A methionine near the start of a helix sits at the heart of this site on an acyl carrier protein from an uncultured Acetatifactor species. Other hydrophobic side chains lie beside it, and acidic residues ring the patch. The binder is a nanobody, numbered sequentially along its chain. All structures and binding effects here are computed, not measured.

Target sequence: MKADDVCSKVIEILDAYMEGVEWDSIGHDAGLAEQGMDSMTFIQVVVDIEAQFDIEIPDEYLLAEKMGTIGRIVDVVCGLLDGSI

Starting nanobody: QVQLQESGGGLVQAGGSLRLSCAASGTILSLNPSGWYRQAPGKEREFVAAILSSGRTVYADSVKGRFTISRDNAKNTVYLQMNSLKPEDTAVYYCAVDVPRPGYRAPTRYWGQGTQVTVSS

Computed backbone of the complex, before any changes:
């Protein structure tokens, strides 16, 4: 699956949990916590990502500081899908 | 109406243990993610641990290996077993649950009133 397709699906999931974010205007290195994401909300986002992509994200990534930007989330998902992580 | 009632806080010496309880009414904890946060004086409230509807658990790095979150579905209660307590664990501990809102994307988070944990050196 291409990184652009992964990114689009990740943003759809994030949008379900985070009201008022202009996804087109924030950078993929921008902190999601600064946009209002809380750790328990982030865990729910991860569960939805696992279901969407049929993957299991290792527990060490389940804290926002390890996947706290769109770019980091996409990198982790792509790495799991292609087996590099 | 969703209500969360924490108990089990208190004063304990470093190295000691406490077990916090959070009894819920107005929601079924096994259907919703729930967990614990804490806030020390002058600091922001920080995540401690969560348990998902699946039973999967997540911990802040600062408490891994010392704290255990669990849920008793029959009692609709979530617990935080805190072992090897340190003075830096001193805080008000808050139970939280995220309950879906019909017709909205984001859930409503409900909080308990908090229970004080004080760890003396």
């Amino acid at each position: 699956m291409k990184a652009d397709d992964v990114c689009s699906k990740v943003i759809e999931i994030l949008d379900a949990y985070m009201e008022g974010v202009e996804w087109d205007s924030i950078g993929h290195d921008a902190g999601l916590a600064e946009q209002g994401m809380d750790s328990m909300t982030f865990i729910q986002v991860v569960v939805d990502i696992e279901a969407q992509f049929d993957i299991e994200i290792p527990d060490e990534y389940l804290l926002a500081e390890k996947m706290g930007t769109i770019g980091r989330i996409v990198d982790v998902v792509c790495g799991l899908l292609d087996g590099s992580i | 109406q969703v209500q969360l009632q924490e108990s089990g806080g208190g004063l304990v010496q470093a190295g000691g243990s406490l077990r916090l309880s959070c009894a819920a009414s107005g929601t079924i904890l096994s259907l919703n993610p729930s967990g614990w946060y804490r806030q020390a004086p002058g600091k922001e409230r920080e995540f401690v641990a969560a348990i998902l509807s699946s039973g999967r658990t997540v911990y802040a790095d600062s408490v891994k290996g010392r704290f255990t979150i669990s849920r008793d579905n029959a009692k609709n209660t979530v617990y935080l077993q805190m072992n090897s307590l340190k003075p830096e664990d001193t805080a008000v501990y808050y139970c939280a649950v995220d309950v879906p809102r019909p017709g909205y994307r984001a859930p409503t988070r409900y909080w308990g009133q908090g229970t004080q944990v004080t760890v003396s050196s």

The nanobody initially covers the target's Met40 and Ile43 with framework and CDR side chains, while four arginines reach the acidic rim. Each trial is compared with the baseline, the best design up to that point.

Applied to the starting design, Gly35→Tyr/Arg109→Phe is predicted to disfavor binding strongly. In CDR3, Arg109 forms a salt bridge with the target's Asp38 and rests against Met40, while Gly35 in CDR1 only grazes that methionine. The variant cannot be placed reliably. Phenylalanine gives up the charge and tyrosine may crowd the interface, so either could be responsible.

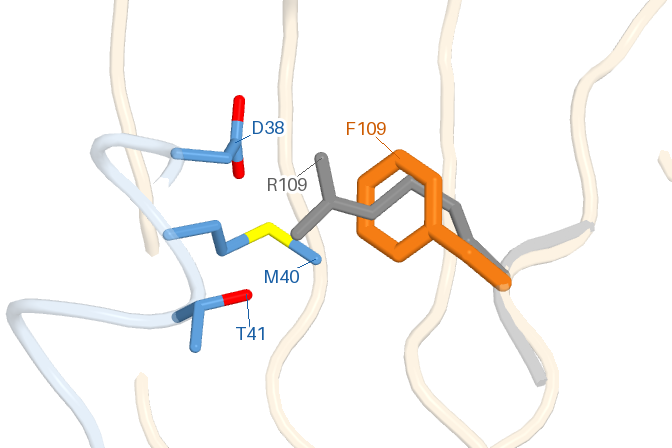
Arg109→Phe, laid onto the earlier pose near Asp38, Met40 and Thr41, with the old side chain gray, the new one orange and target residues blue. Here and below, any dashes link polar atoms that lie close in one sampled model; some don't hold up in repeat predictions, and the text doesn't count them.

Arg56→Lys presumably makes a far weaker binder than the baseline. This CDR2 arginine bridges the target's Glu50 and Asp59, hydrogen-bonds to the Ile57 backbone and lies against Leu62. With lysine, the binding geometry becomes uncertain. Since the charge is conserved, the reach and broad hydrogen-bonding edge of the guanidinium group probably matter.

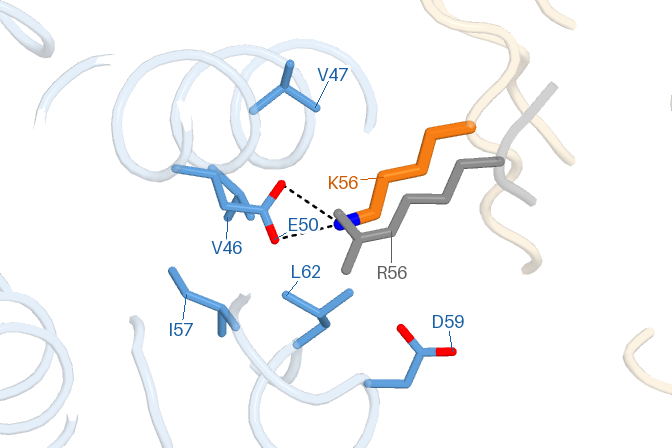
Arg56→Lys among the target's Glu50, Ile57, Asp59 and Leu62.

For Gly35→Leu/Val58→Arg, the computed verdict is much worse binding. Val58 in CDR2 sits on the target's Ile43 and Leu62, a greasy surface that seems a poor home for a charge. Leucine also adds bulk beside Met40. No dependable pose emerges to separate the two effects.

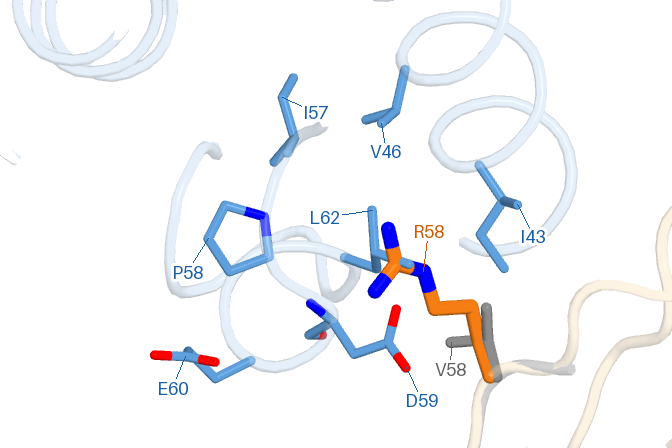
Val58→Arg, laid onto the earlier pose near the target's Ile43, Asp59 and Leu62.

Tyr59→Phe/Pro107→Ile is expected to lower affinity. Tyr59 in CDR2 has no lasting contact with the target, and Pro107 in CDR3 just brushes its Tyr17 and Gln44. The variant's placement is doubtful, and such sparse contacts do not explain the loss, although removing a proline could loosen the loop.

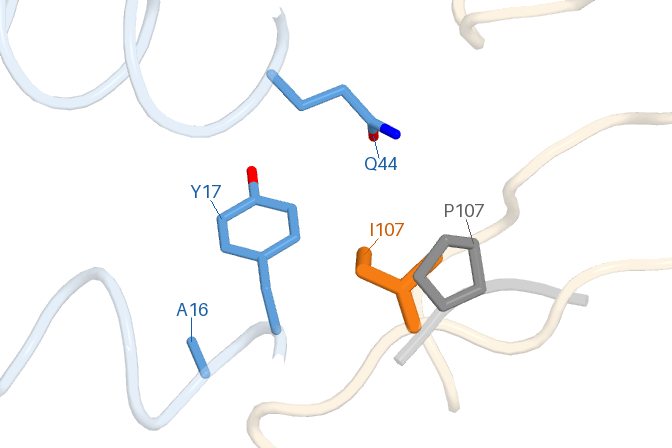
Pro107→Ile beside the target's Ala16, Tyr17 and Gln44.

Under Arg56→Lys/Arg109→Gly, predicted affinity falls steeply. Both arginines pair with target acids, the first with Glu50 and Asp59, the second with Asp38, and the variant finds no convincing orientation. Lysine at 56 is already very costly alone, so this says little about the glycine.

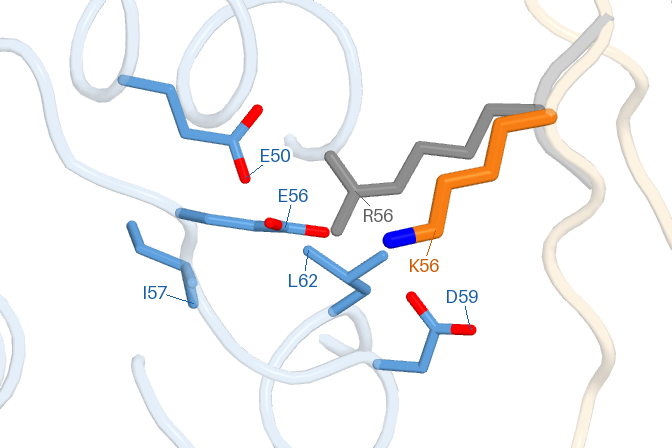
Arg56→Lys, laid onto the earlier pose near the target's Glu50, Ile57 and Asp59.

Arg105→Asn/Pro107→Met probably gives a worse binder. Arg105 in CDR3 lies across the target's Asp15 and Ala16, engaging both the carboxylate and the backbone of Asp15. Asparagine is too short and too neutral to copy that, and methionine replaces the proline near Tyr17 with a flexible residue. The pose is unresolved, and both mutations may contribute.

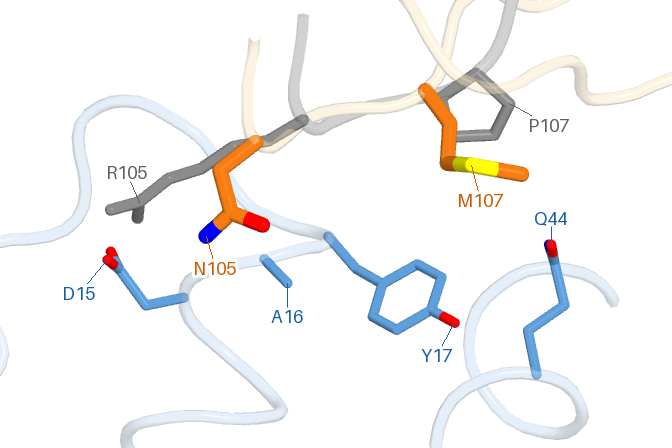
Arg105→Asn/Pro107→Met near the target's Asp15, Ala16, Tyr17 and Gln44.

Leu52→Gln disfavors binding in the model. Leu52 in CDR2 presses against the target's Ile43, and with glutamine the complex has no well-defined arrangement. This single mutation suggests that a polar amide is a poor substitute for hydrocarbon over the hydrophobic face of that helix.

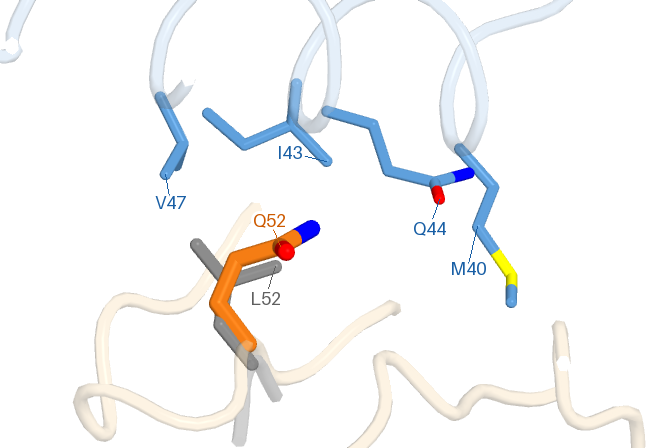
Leu52→Gln facing the target's Met40, Ile43, Gln44 and Val47.

Asp98→Asn presumably makes the binder superior to the baseline. In CDR3, Asp98 touches the target's Met40 and hydrogen-bonds to Gln44. Asparagine keeps that bond and settles against Gln44, while the nanobody's Phe47 gains contact with Met40 and its Ala50 loses it. The likely benefit is the same hydrogen bond without a negative charge pressed against an acidic protein. Asn98 joins the baseline.

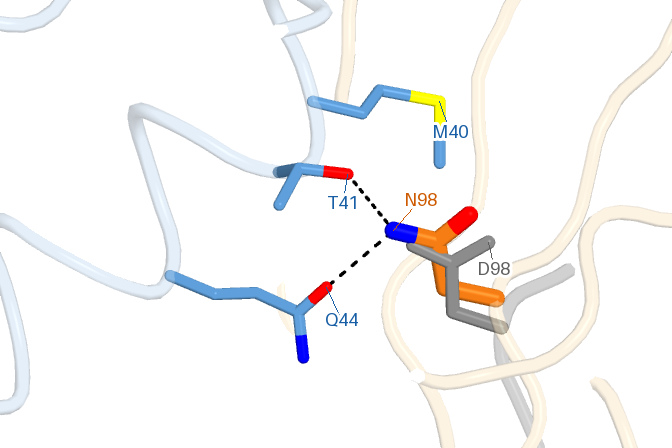
Asp98→Asn beside the target's Met40, Thr41 and Gln44.

With Gly35→Ile/Arg105→Tyr, modelled binding worsens. The nanobody also adopts a different pose. Tyr105 abandons the arginine's partners, Asp15 and Ala16, for the target's Met37, Phe42, Leu63, Ala64 and Gly68, and Ile35 makes no persistent contact. Losing the salt bridge or adding bulk near Met40 could each have prompted the move.

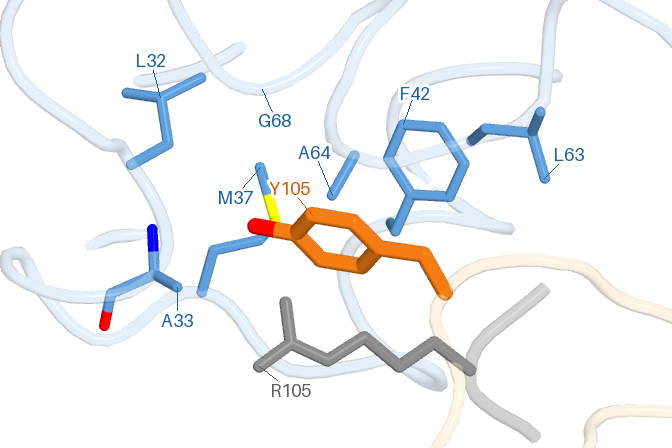
Arg105→Tyr, with the old binder laid onto the new pose, near the target's Met37, Phe42, Leu63 and Ala64.

Arg56→His/Tyr59→Trp is expected to lower affinity substantially. Histidine is short and mostly uncharged, so it is unlikely to span the target's Glu50 and Asp59 as arginine does. Tryptophan enlarges a residue that now skims the target's Leu63. With no trustworthy pose, the lost salt bridges are the main suspect, but remain an inference.

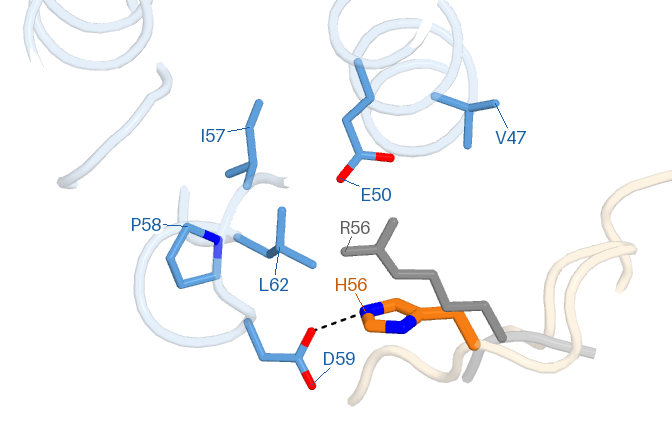
Arg56→His near the target's Glu50, Ile57, Asp59 and Leu62.

Under Leu52→Lys/Ala106→Arg, computed affinity drops sharply. Lysine brings a charge to the position covering the target's Ile43, where glutamine already fares poorly. Ala106 in CDR3 lies lightly against Ala16, Tyr17 and Glu19. An arginine there might reach the glutamate, but the variant docks too uncertainly to tell.

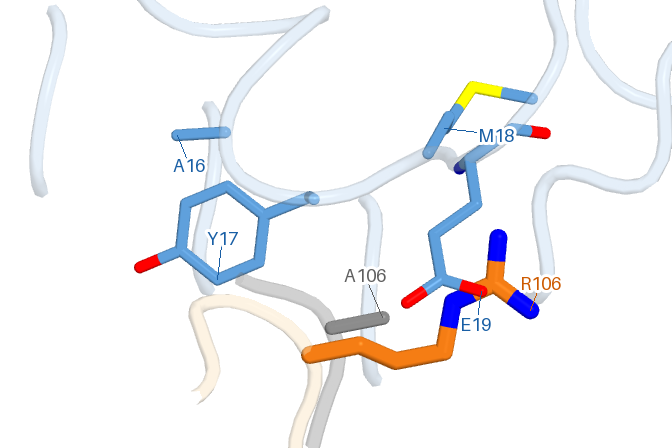
Ala106→Arg, laid onto the earlier pose near the target's Ala16, Tyr17, Met18 and Glu19.

Val58→Gly/Ala106→Val probably makes a much worse binder. Val58 by now covers the target's Ile43, Leu62 and Leu63, whereas glycine keeps only a glancing contact with Ile43. Val106 does lean on Glu19, and the nanobody's Ala50 and Leu52 pick up contacts. However, its Tyr37 and Phe47 both release Met40, and Tyr37 loses its hydrogen bond to that residue's backbone. Emptying position 58 may unsettle the hydrophobic center.

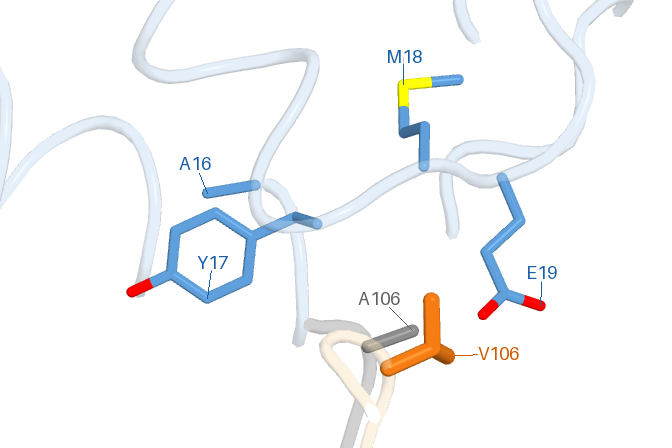
Ala106→Val beside the target's Ala16, Tyr17, Met18 and Glu19.

Arg56→Leu/Tyr104→Phe is predicted to weigh heavily against binding. Leucine can replace neither the salt bridges to the target's Glu50 and Asp59 nor the hydrogen bond to Ile57. Tyr104 in CDR3 hardly reaches Glu19, so its hydroxyl seems the smaller loss, though the variant yields no clear pose to confirm this.

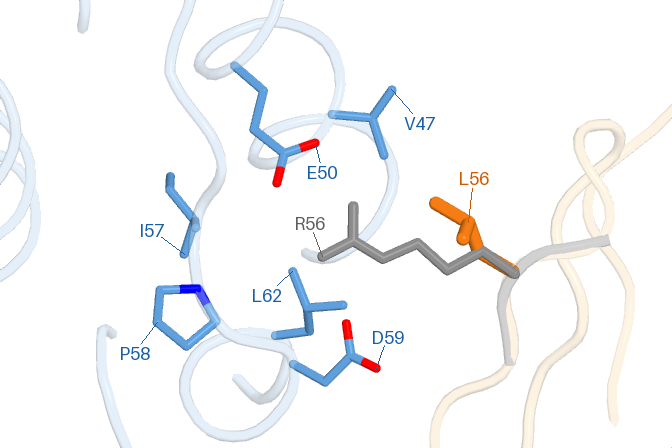
Arg56→Leu, laid onto the earlier pose near the target's Glu50, Ile57, Asp59 and Leu62.

Arg56→Lys/Val58→Leu presumably leaves the binder far inferior to the baseline. Here lysine keeps both salt bridges and the backbone hydrogen bond, but no longer touches the target's Leu62. Leu58 holds Ile43 while losing Leu62 and Leu63. The nanobody's Phe47 comes off Met40, Ile43 and Leu63, and new contacts from Leu52 and Asn98 evidently fail to compensate. Preserving the charge pairs seems insufficient when the neighboring packing erodes.

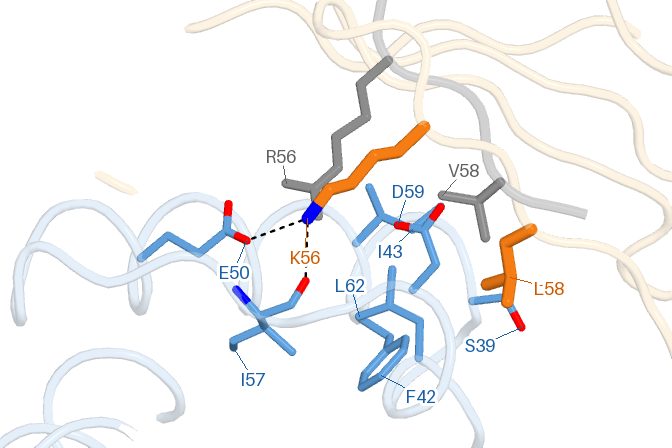
Arg56→Lys/Val58→Leu near the target's Ile43, Glu50, Asp59 and Leu62.

For Pro33→Leu/Tyr104→Leu, the computed verdict is greatly improved binding. Pro33 in CDR1 rests on the target's Gln44, whereas leucine reaches Met40 and Ile43. Leu104 gives up the tyrosine's faint contact with Glu19 and finds no regular partner. Elsewhere, the nanobody's Leu52 gains Val47, Ala96 gains Met40 and Arg105 gains Ile13. Fuller coverage of the hydrophobic patch is a plausible cause, but neither mutation is tested alone. Both enter the baseline.

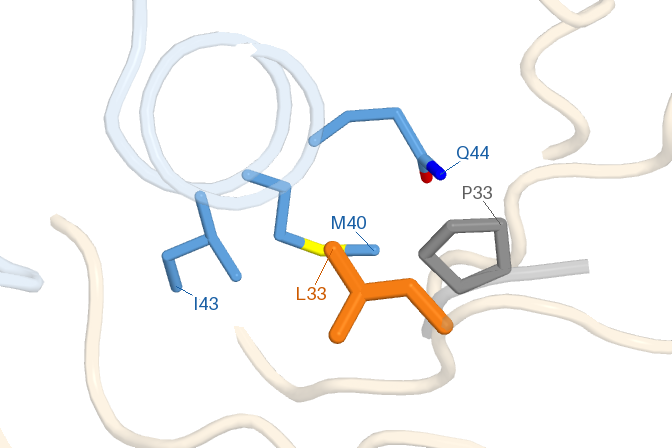
Pro33→Leu against the target's Met40, Ile43 and Gln44.

Leu31→Arg/Pro100→Arg is expected to raise affinity. Neither original residue holds on to the target, and Arg31 in CDR1 stays free too. Arg100 in CDR3 forms a salt bridge with the target's Asp48 and a hydrogen bond to Tyr17. The nanobody's Arg105 leaves Ile13, Tyr17 and Asp48 to pair with Asp15, and Asn98 adds a hydrogen bond to the Met40 backbone. The two CDR3 arginines thus each have an acid of their own, which may explain the gain, although the added charge at 31 could also help. Both mutations are kept.

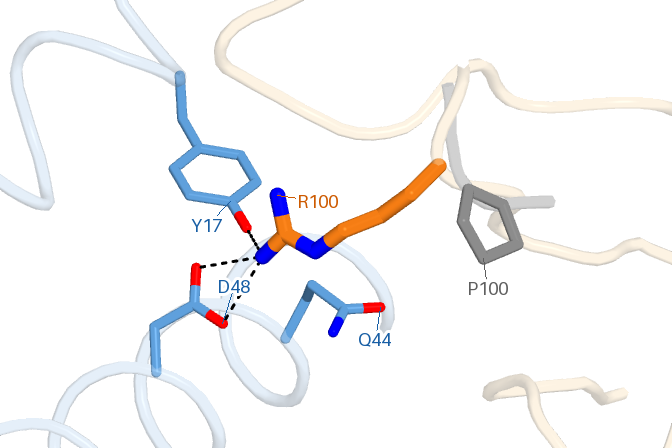
Pro100→Arg beside the target's Tyr17, Gln44 and Asp48.

The best design overall carries Leu31→Arg/Pro33→Leu/Asp98→Asn/Pro100→Arg/Tyr104→Leu. It is predicted to bind far better than the starting nanobody, and its interface is modelled with confidence.

Final nanobody: QVQLQESGGGLVQAGGSLRLSCAASGTILSRNLSGWYRQAPGKEREFVAAILSSGRTVYADSVKGRFTISRDNAKNTVYLQMNSLKPEDTAVYYCAVNVRRPGLRAPTRYWGQGTQVTVSS

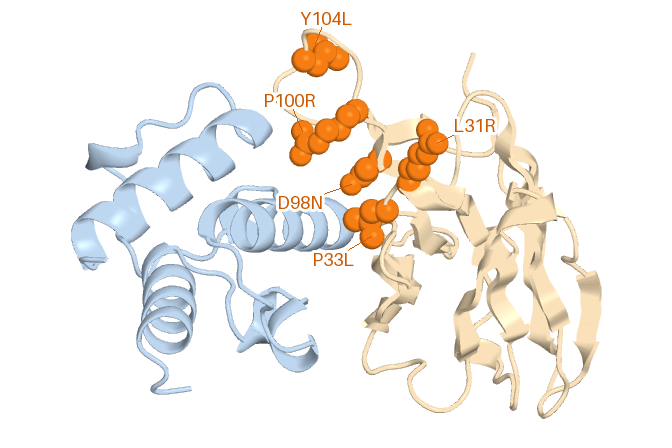
The whole final complex, with the target pale blue, the nanobody pale orange and side chains that differ from the start as orange spheres.

The predictions favor a snug hydrophobic cover over the target's Met40, Ile43, Val47, Leu62 and Leu63. The nanobody supplies it with leucines at 33 and 52, valine at 58, Ala96 and the framework aromatics Tyr37 and Phe47. Next to that patch, a neutral amide at 98 is preferred to an acid, hydrogen-bonding to the target's Gln44 and the backbone of Met40.

Around the rim, they favor arginines placed against particular target acids: Arg56 with Glu50 and Asp59, Arg100 with Asp48, Arg105 with Asp15 and Arg109 with Asp38. The evidence is clearest at 56, where even lysine is predicted to be far worse. The models also argue against polar or charged residues at 52. More tentatively, since these changes only come in pairs, they discourage enlarging Gly35 or replacing Val58 or Pro107.